User: The target is an Immunity protein 35 domain-containing protein from Actinomycetes.

Target sequence: MSESNIWAPEPDEYALLRDEIDRAPRLFALCELDRDETDWEVTEGRVFAWGLAFPDRAQLVSTDGRDRGTFQSADRAAEIFARTAEVRLVYPSERP

Starting nanobody, numbered sequentially along the chain: DVQLVESGGGLVQAGGSLRLSCAASGFTSSNNASYWGRQAPGKGREWVSGIGFSSSFKAYASSVKGRFTISRDNAKNTLYLQMNNLKPEDTALYYCAKVTFDNTGTLYWGQGTQVTVSS

The predicted pose of the binder on its target:
């Protein structure tokens, strides 16, 4: 009679993933802003792209999913798009 | 390859109208922000009008507000500038500019289209 048990992960199996999980990329958004030309108040904002910030790169996708790109960093991506729009880089997963 | 080709310039009398076009190849996203600039002889480049990643996000230089209208047709990959009530001071080489959705950081623009407004 064989002993049939539900396989449980060894305690060290979870530890094998710890270092990779600790290096998880940070979620960010790139937003464009619109302002009233009279008083310069922000009238509207819209996310145009989402990304994952890895230590050595950022992977970015447009909100409609049609454009994808690799950038040196989230800050670099924001700099590039700031050439043609008013852009803000936001890390929504971070809490005060 | 990314390419921008402007057209629609010409000679027009003051008070007249022109519609400029900028045909883009290699750009597929409707969210790809772009703008029109101009350069008069012996002067620096001047930003004229921009359109954001959302086509509802439009901006104009004060010198052209109320007279110029920017628009974009994403199906044709074409940016437009409708210029009404033209003045001699609008005389310039008009160009469009875009960046690609990648790390190049290069601002692309074409050779431009000449607009000449006679008084």
């Amino acid at each position: 009679m064989s002993e049939s048990n539900i396989w449980a992960p060894e305690p060290d199996e979870y530890a094998l993933l710890r270092d990779e999980i600790d290096r998880a990329p940070r979620l960010f958004a790139l937003c464009e802003l619109d302002r009233d030309e009279t008083d310069w108040e922000v009238t509207e904002g819209r996310v145009f792209a989402w990304g994952l910030a890895f230590p050595d790169r950022a992977q970015l996708v447009s909100t409609d999913g049609r454009d994808r790109g690799t950038f040196q960093s989230a800050d670099r991506a924001a700099e590039i798009f700031a050439r043609t729009a008013e852009v803000r880089l936001v890390y929504p997963s971070e809490r005060p | 390859d990314v390419q921008l080709v402007e057209s629609g310039g010409g000679l027009v009398q003051a008070g007249g109208s022109l519609r400029l076009s900028c045909a883009a190849s290699g750009f597929t996203s409707s969210n790809n922000a772009s703008y029109w600039g101009r350069q008069a002889p012996g002067k620096g480049r001047e930003w004229v009008s921009g359109i954001g990643f959302s086509s509802s996000f439009k901006a104009y230089a004060s010198s052209v507000k109320g007279r110029f209208t920017i628009s974009r047709d994403n199906a044709k990959n074409t940016l437009y500038l409708q210029m009404n009530n033209l003045k001699p001071e609008d005389t310039a080489l008009y160009y469009c500019a875009k960046v690609t959705f990648d790390n190049t950081g290069t601002l692309y623009w074409g050779q431009g289209t000449q607009v000449t407004v006679s008084s």

All structures and binding outcomes here come from computational prediction rather than measurement.

For the first step, what's the verdict on T104D in the binder's CDR3?

Advisor: Favourable: predicted binding improves, and the change is kept. Thr104 only grazes the target's Arg76, whereas Asp104 forms a backbone-to-backbone hydrogen bond with target Thr70. Binder Trp47 and Ile51 also gain hydrogen bonds to target Arg83 and Thr84, though binder Ala33 and Tyr35 lose contacts with Thr84. The benefit may come from this resettling more than from the added charge.

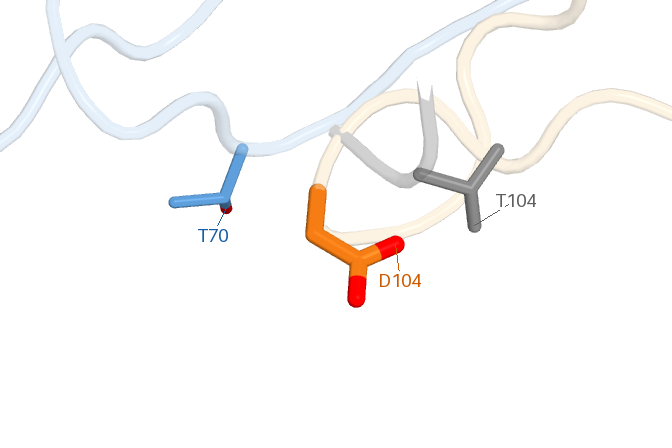
T104D beside target Thr70, with the old side chain gray, the new one orange and the target blue. The close-ups each come from a single predicted structure, whose polar contacts are dashed; a bond that most other predictions lack is treated as absent in the text.

User: Would F57H, in CDR2, be preferred over the best design so far?

Advisor: No, the design with Phe57 is predicted to bind better and stays. That ring lies against target Glu32 to Asp34 and Glu44 to Arg46. The histidine variant cannot be placed reliably, perhaps because a more polar ring replaces that packing poorly.

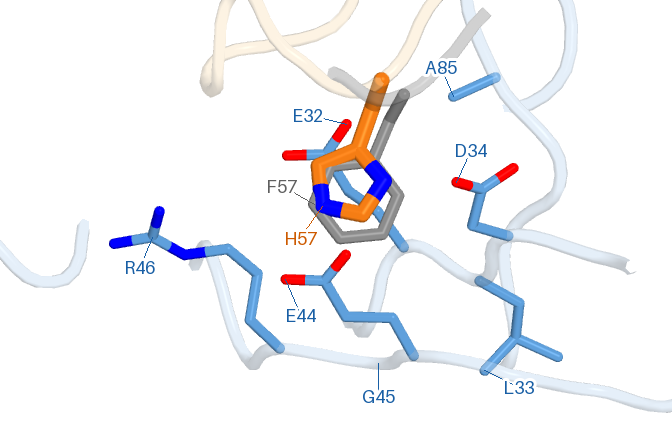
F57H with target Glu32 to Asp34 and Glu44 to Arg46.

User: Do V99D and G105L, both in CDR3, make the binder less effective?

Advisor: Yes, far less effective in the prediction, so both are dropped. Binder Val99 nestles against target Ile80, Phe81 and Thr84, while Gly105 brushes the target's Phe71 and Ile80. No dependable binding mode emerges. Burying a charge against that largely hydrophobic helix is probably costly, but leucine could also crowd the site.

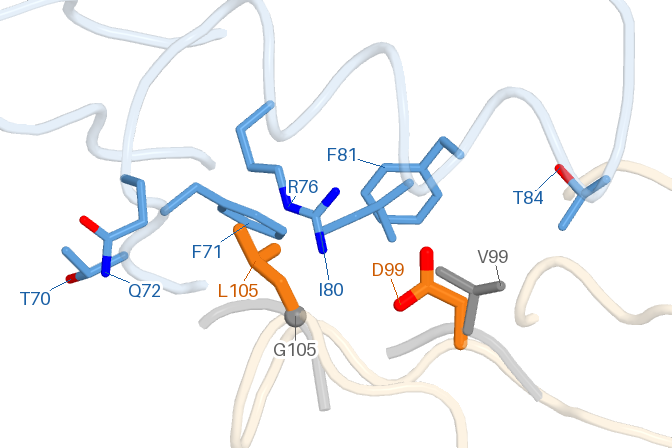
V99D and G105L laid onto the earlier design's pose, near target Phe71, Ile80, Phe81 and Thr84.

User: What's the verdict on S34T in CDR1 with V99F?

Advisor: Unfavourable, with much weaker predicted binding, so neither is kept. Binder Ser34 just reaches target Thr84, on the helix that binder Val99 contacts. The variant's position is uncertain. Both changes add bulk where room may be scarce, and either could be responsible.

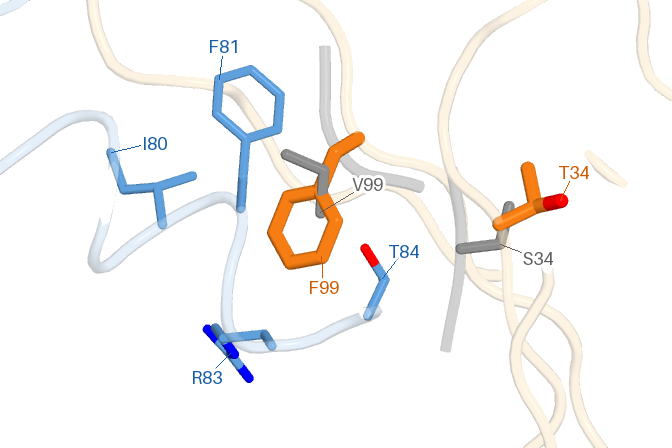
S34T and V99F with target Ile80, Phe81, Arg83 and Thr84.

User: Would G50D in CDR2 with F101R in CDR3 be preferred?

Advisor: No, the best design so far is predicted to bind far better. Binder Phe101 fills a pocket that includes target Ala49, Leu60, Val61 and Phe81, and binder Gly50 skims target Arg83 and Thr84. The variant finds no convincing fit, plausibly because of a charge in the greasy pocket, a new side chain by the helix, or both.

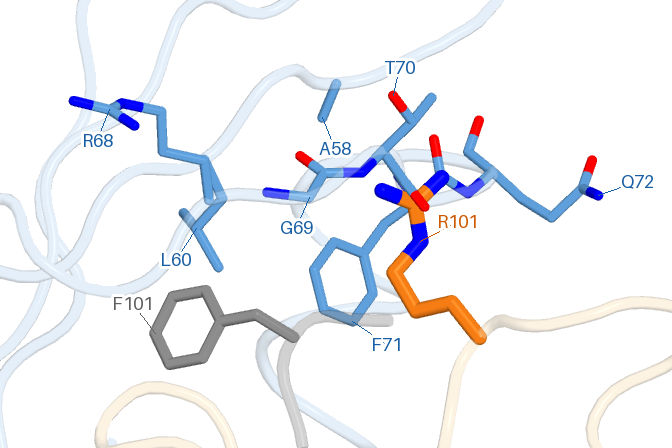
F101R laid onto the earlier design's pose, near target Leu60 and Arg68 to Gln72.

User: Does G52D, in CDR2, render the binder less effective?

Advisor: Yes, modelled binding is far weaker, so glycine stays. Binder Gly52 lightly touches target Glu32, Thr84 and Ala85. There is no trustworthy arrangement for the variant, but aspartate may lack room and be repelled by Glu32.

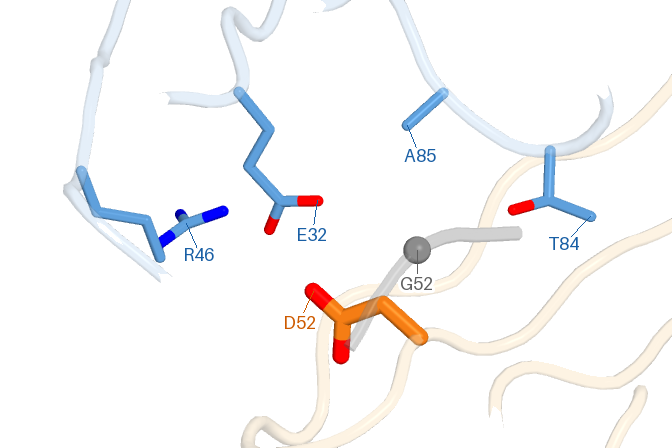
G52D with target Glu32, Arg46, Thr84 and Ala85.

User: How does F101Y fare?

Advisor: Unfavourably, with weaker predicted binding, so Phe101 remains. Tyrosine adds only a hydroxyl, yet the binder's placement becomes uncertain. The pocket around target Leu60, Val61 and Phe81 seems to suit a wholly nonpolar ring, since a buried hydroxyl needs both space and a hydrogen-bond partner.

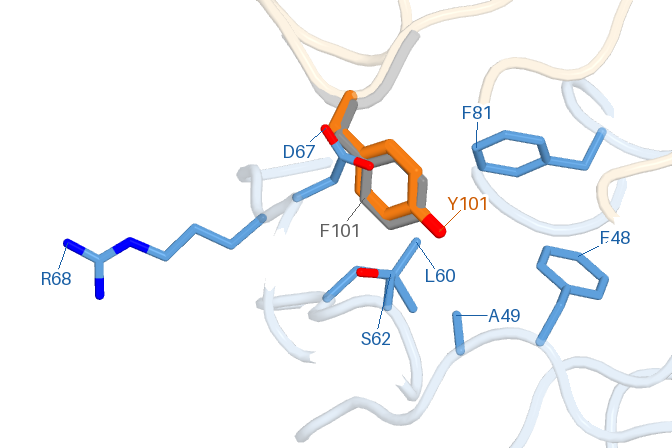
F101Y with target Ala49, Leu60, Ser62 and Phe81.

User: Would V99T with F101M engage the target better than the best design so far?

Advisor: No, the existing design is expected to bind far better. Binder Val99 and Phe101 both touch target Phe81, and their replacements yield no reliable complex. Threonine adds polarity and methionine gives up the flat ring, though this step cannot separate their costs.

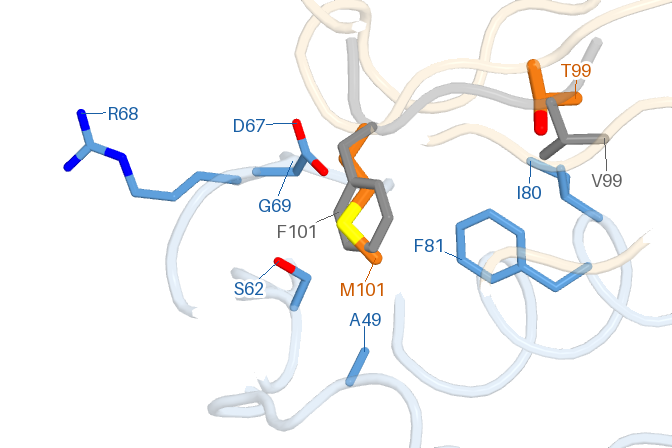
V99T and F101M with target Ala49, Ser62, Ile80 and Phe81.

User: Do D102L and D104F, in CDR3, make the binder less effective?

Advisor: No, more effective by prediction, and both carry forward. Binder Phe104 keeps the backbone bond to target Thr70 and adds packing against Thr70, Phe71 and Gln72. Binder residue 102 has no lasting target contact before or after. The ring's packing is a plausible explanation, but removing negative charges near an acidic target may also help.

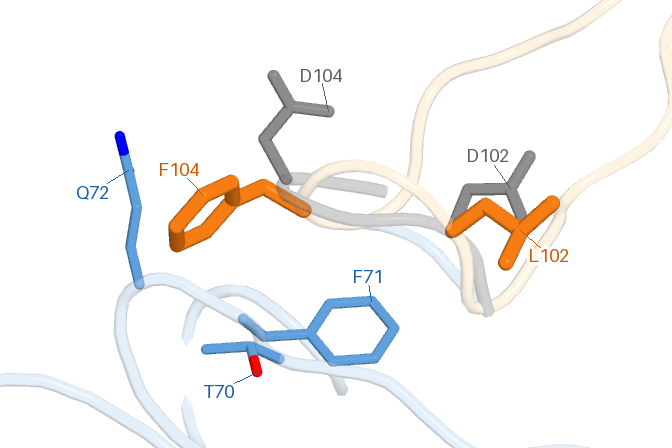
D102L and D104F with target Thr70, Phe71 and Gln72.

User: What's the verdict on F53G in CDR2?

Advisor: Unfavourable: computed binding weakens, so Phe53 stays. It rests against target Phe48 and Phe81 while its backbone bonds to target Glu32. Glycine holds none of these contacts, and the binder shifts, gaining some packing at target Thr84 and Ala85 but losing hydrogen bonds to Asp64, Asp67 and Thr84. The ring appears to anchor the loop.

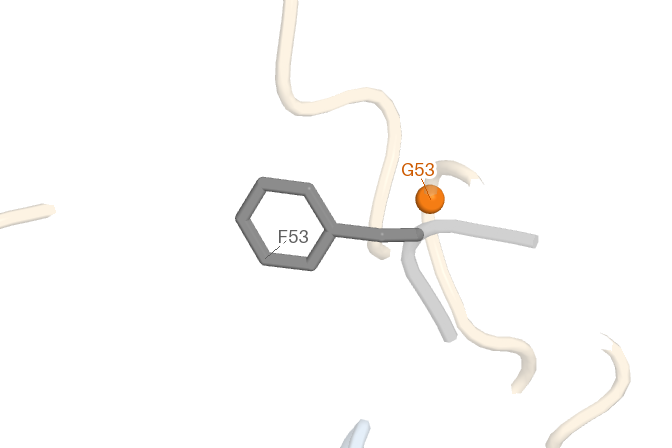
F53G with the old binder laid onto the new pose and no target residue close enough to draw.

User: Would G52S be preferred over the best design so far?

Advisor: No, the glycine version is predicted to bind far better and is retained. Even a small, neutral side chain beside target Glu32, Thr84 and Ala85 leaves the complex unresolved. Together with G52D, this suggests a need for glycine's small size or backbone freedom.

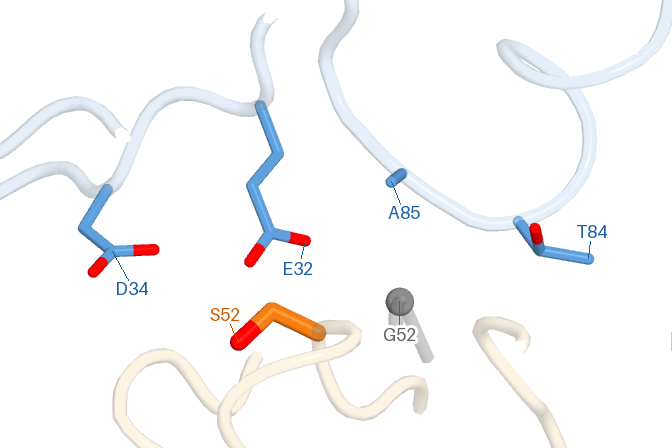
G52S with target Glu32, Asp34, Thr84 and Ala85.

User: Does N31T in CDR1 with G52R leave the binder less effective?

Advisor: Yes, far less effective as modelled, and neither is adopted. Binder Asn31 bonds through its backbone to target Asp67, while the variant's contacts are too uncertain to read. Losing Gly52 is probably enough to explain this, even though arginine could pair with target Glu32. The effect of N31T alone is unknown.

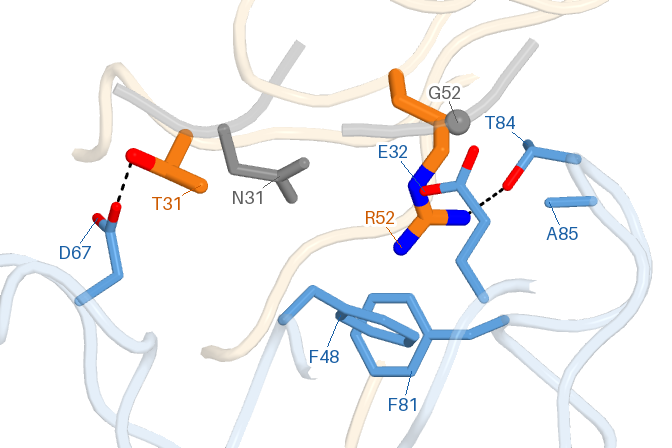
N31T and G52R with target Glu32, Asp67, Thr84 and Ala85.

User: What's the verdict on G105N?

Advisor: Unfavourable, with weaker predicted binding, so Gly105 stays. It lightly contacts target Thr70, Phe71 and Ile80. Asparagine makes no stable contact, and neighbouring binder Phe104 loses its backbone bond to Thr70. Glycine may permit the loop shape that this bond requires.

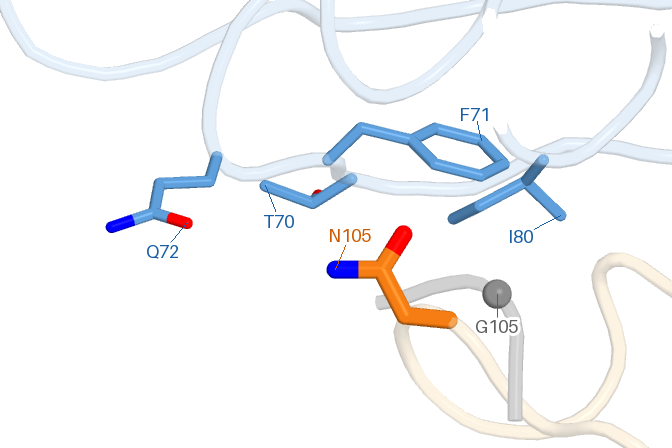
G105N with target Thr70, Phe71, Gln72 and Ile80.

User: Would the F57S variant be preferred for engaging the target?

Advisor: Yes, it is predicted to bind better and becomes the best design so far. Ser57 gives up the ring's broad packing but still touches target Glu32, hydrogen-bonds to the backbone of target Leu33, and uses its own backbone to bond to target Asp34. Binder Ser56, Ala59 and Lys65 gain contacts with target Asp34, Ala85 and Trp40, respectively, while binder Val99 leaves target Ile80. Serine may let the loop settle against this strand in a way the bulkier histidine cannot.

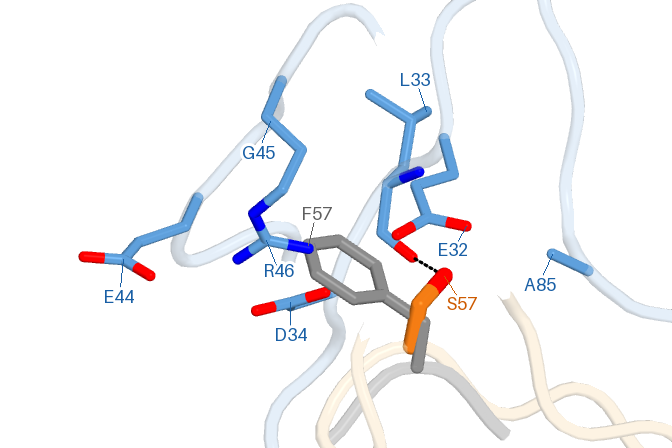
F57S with target Glu32 to Asp34, Glu44 to Arg46 and Ala85.

User: Do F53H and S57H render the binder less effective?

Advisor: Yes, predicted binding is far weaker, and both are discarded. No clear docking arrangement remains. The pair puts at risk both the hydrophobic contact with target Phe48 and Phe81 and the hydrogen bonds to target Leu33 and Asp34. Histidine at binder position 57 is already unfavourable alone, so the share due to F53H is unclear.

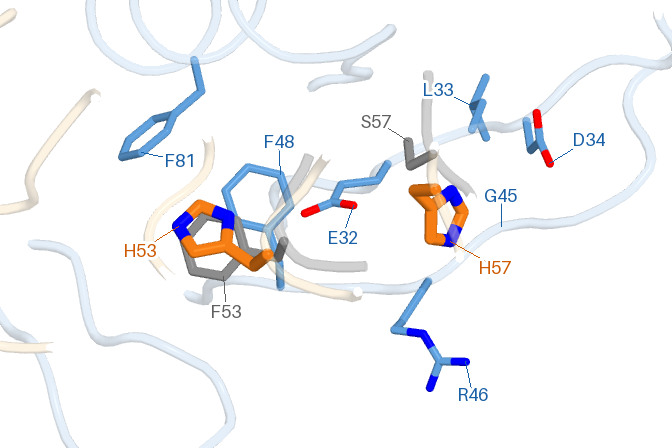
F53H and S57H with target Glu32 to Asp34, Phe48 and Phe81.

User: How does Y35Q, in CDR1, come out?

Advisor: Unfavourably, with weaker computed binding, so Tyr35 is kept. It both lies against target Arg83 and hydrogen-bonds to it. Glutamine retains only the packing, and binder Phe101 loses touch with target Phe71. Tyrosine's reach and rigidity probably suit the arginine better.

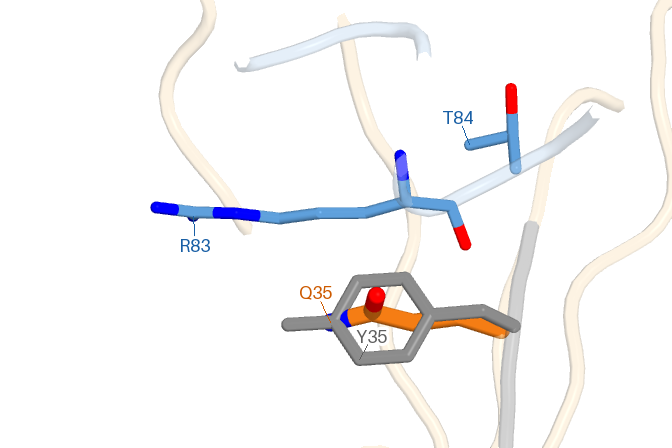
Y35Q with target Arg83 and Thr84.

User: Would I51N in CDR2 with L107T in CDR3 be preferred?

Advisor: Yes, the variant is expected to bind better, and both changes are kept. Before and after, binder residue 51 shares a backbone hydrogen bond with target Thr84, and binder residue 107 only grazes target Arg83. The contacts do not explain the gain.

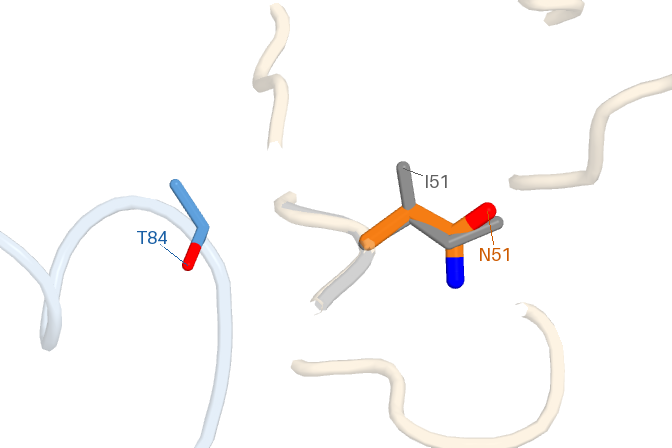
I51N with target Thr84.

User: Do S54N and S57I, in CDR2, make the binder less effective?

Advisor: Yes, less effective in the prediction, so both serines stay. Asn54 keeps serine's contacts with target Glu32 and Arg46 and adds a hydrogen bond to Glu32. Ile57 leans on target Glu32, Leu33 and Glu44 but loses the bonds to Leu33 and Asp34. Binder Ser56 switches from target Asp34 to Glu44, and binder Lys58 loses its salt bridge with target Glu37. The losses seem to outweigh the gains, though neither change is isolated.

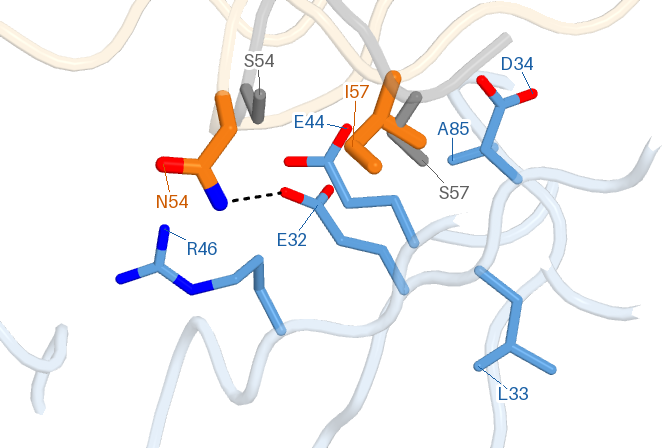
S54N and S57I with target Glu32 to Asp34, Glu44 and Arg46.

User: Which design is best overall?

Advisor: The one carrying I51N, F57S, D102L, T104F (by way of aspartate) and L107T. It is predicted to bind far better than the start, with moderate confidence in the modelled interface.

Its sequence: DVQLVESGGGLVQAGGSLRLSCAASGFTSSNNASYWGRQAPGKGREWVSGNGFSSSSKAYASSVKGRFTISRDNAKNTLYLQMNNLKPEDTALYYCAKVTFLNFGTTYWGQGTQVTVSS

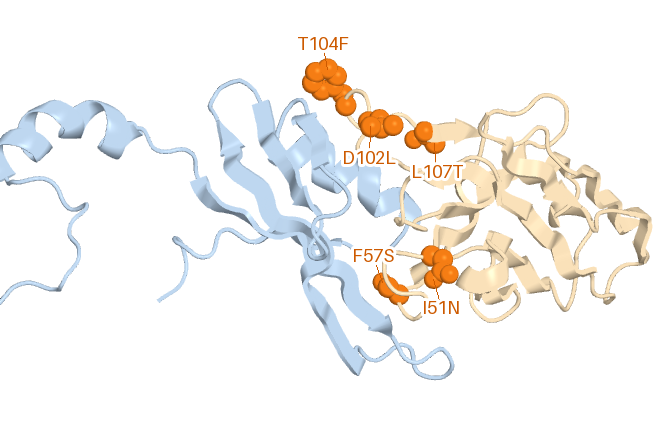
The whole final complex, with the target pale blue, the binder pale orange and side chains that differ from the start as orange spheres.

User: What does this target want from a binder?

Advisor: The predictions favour a hydrophobic core around target Phe81, made of binder Phe101 in the pocket by target Leu60 and Val61, binder Phe53 against target Phe48, and a compact binder Val99 against the helix.

Around that core, they favour hydrogen bonds, many through the backbone. A small, polar binder Ser57 suits target Leu33 and Asp34, binder residues 53 and 54 bond to target Glu32, and binder residues 51 and 52 pair with target Thr84. Binder Phe104 combines a backbone bond to target Thr70 with ring packing, binder Tyr35 covers target Arg83, and binder Lys58 meets target Glu37.

They disfavour replacing the binder's Gly52, even with serine, or its Gly105, as well as removing the ring at 35 or 53, adding a hydroxyl at 101, or putting histidine at 57. Polar or bulky residues at 99, nonaromatic ones at 101 and isoleucine at 57 also look best avoided, although that evidence comes only from paired changes.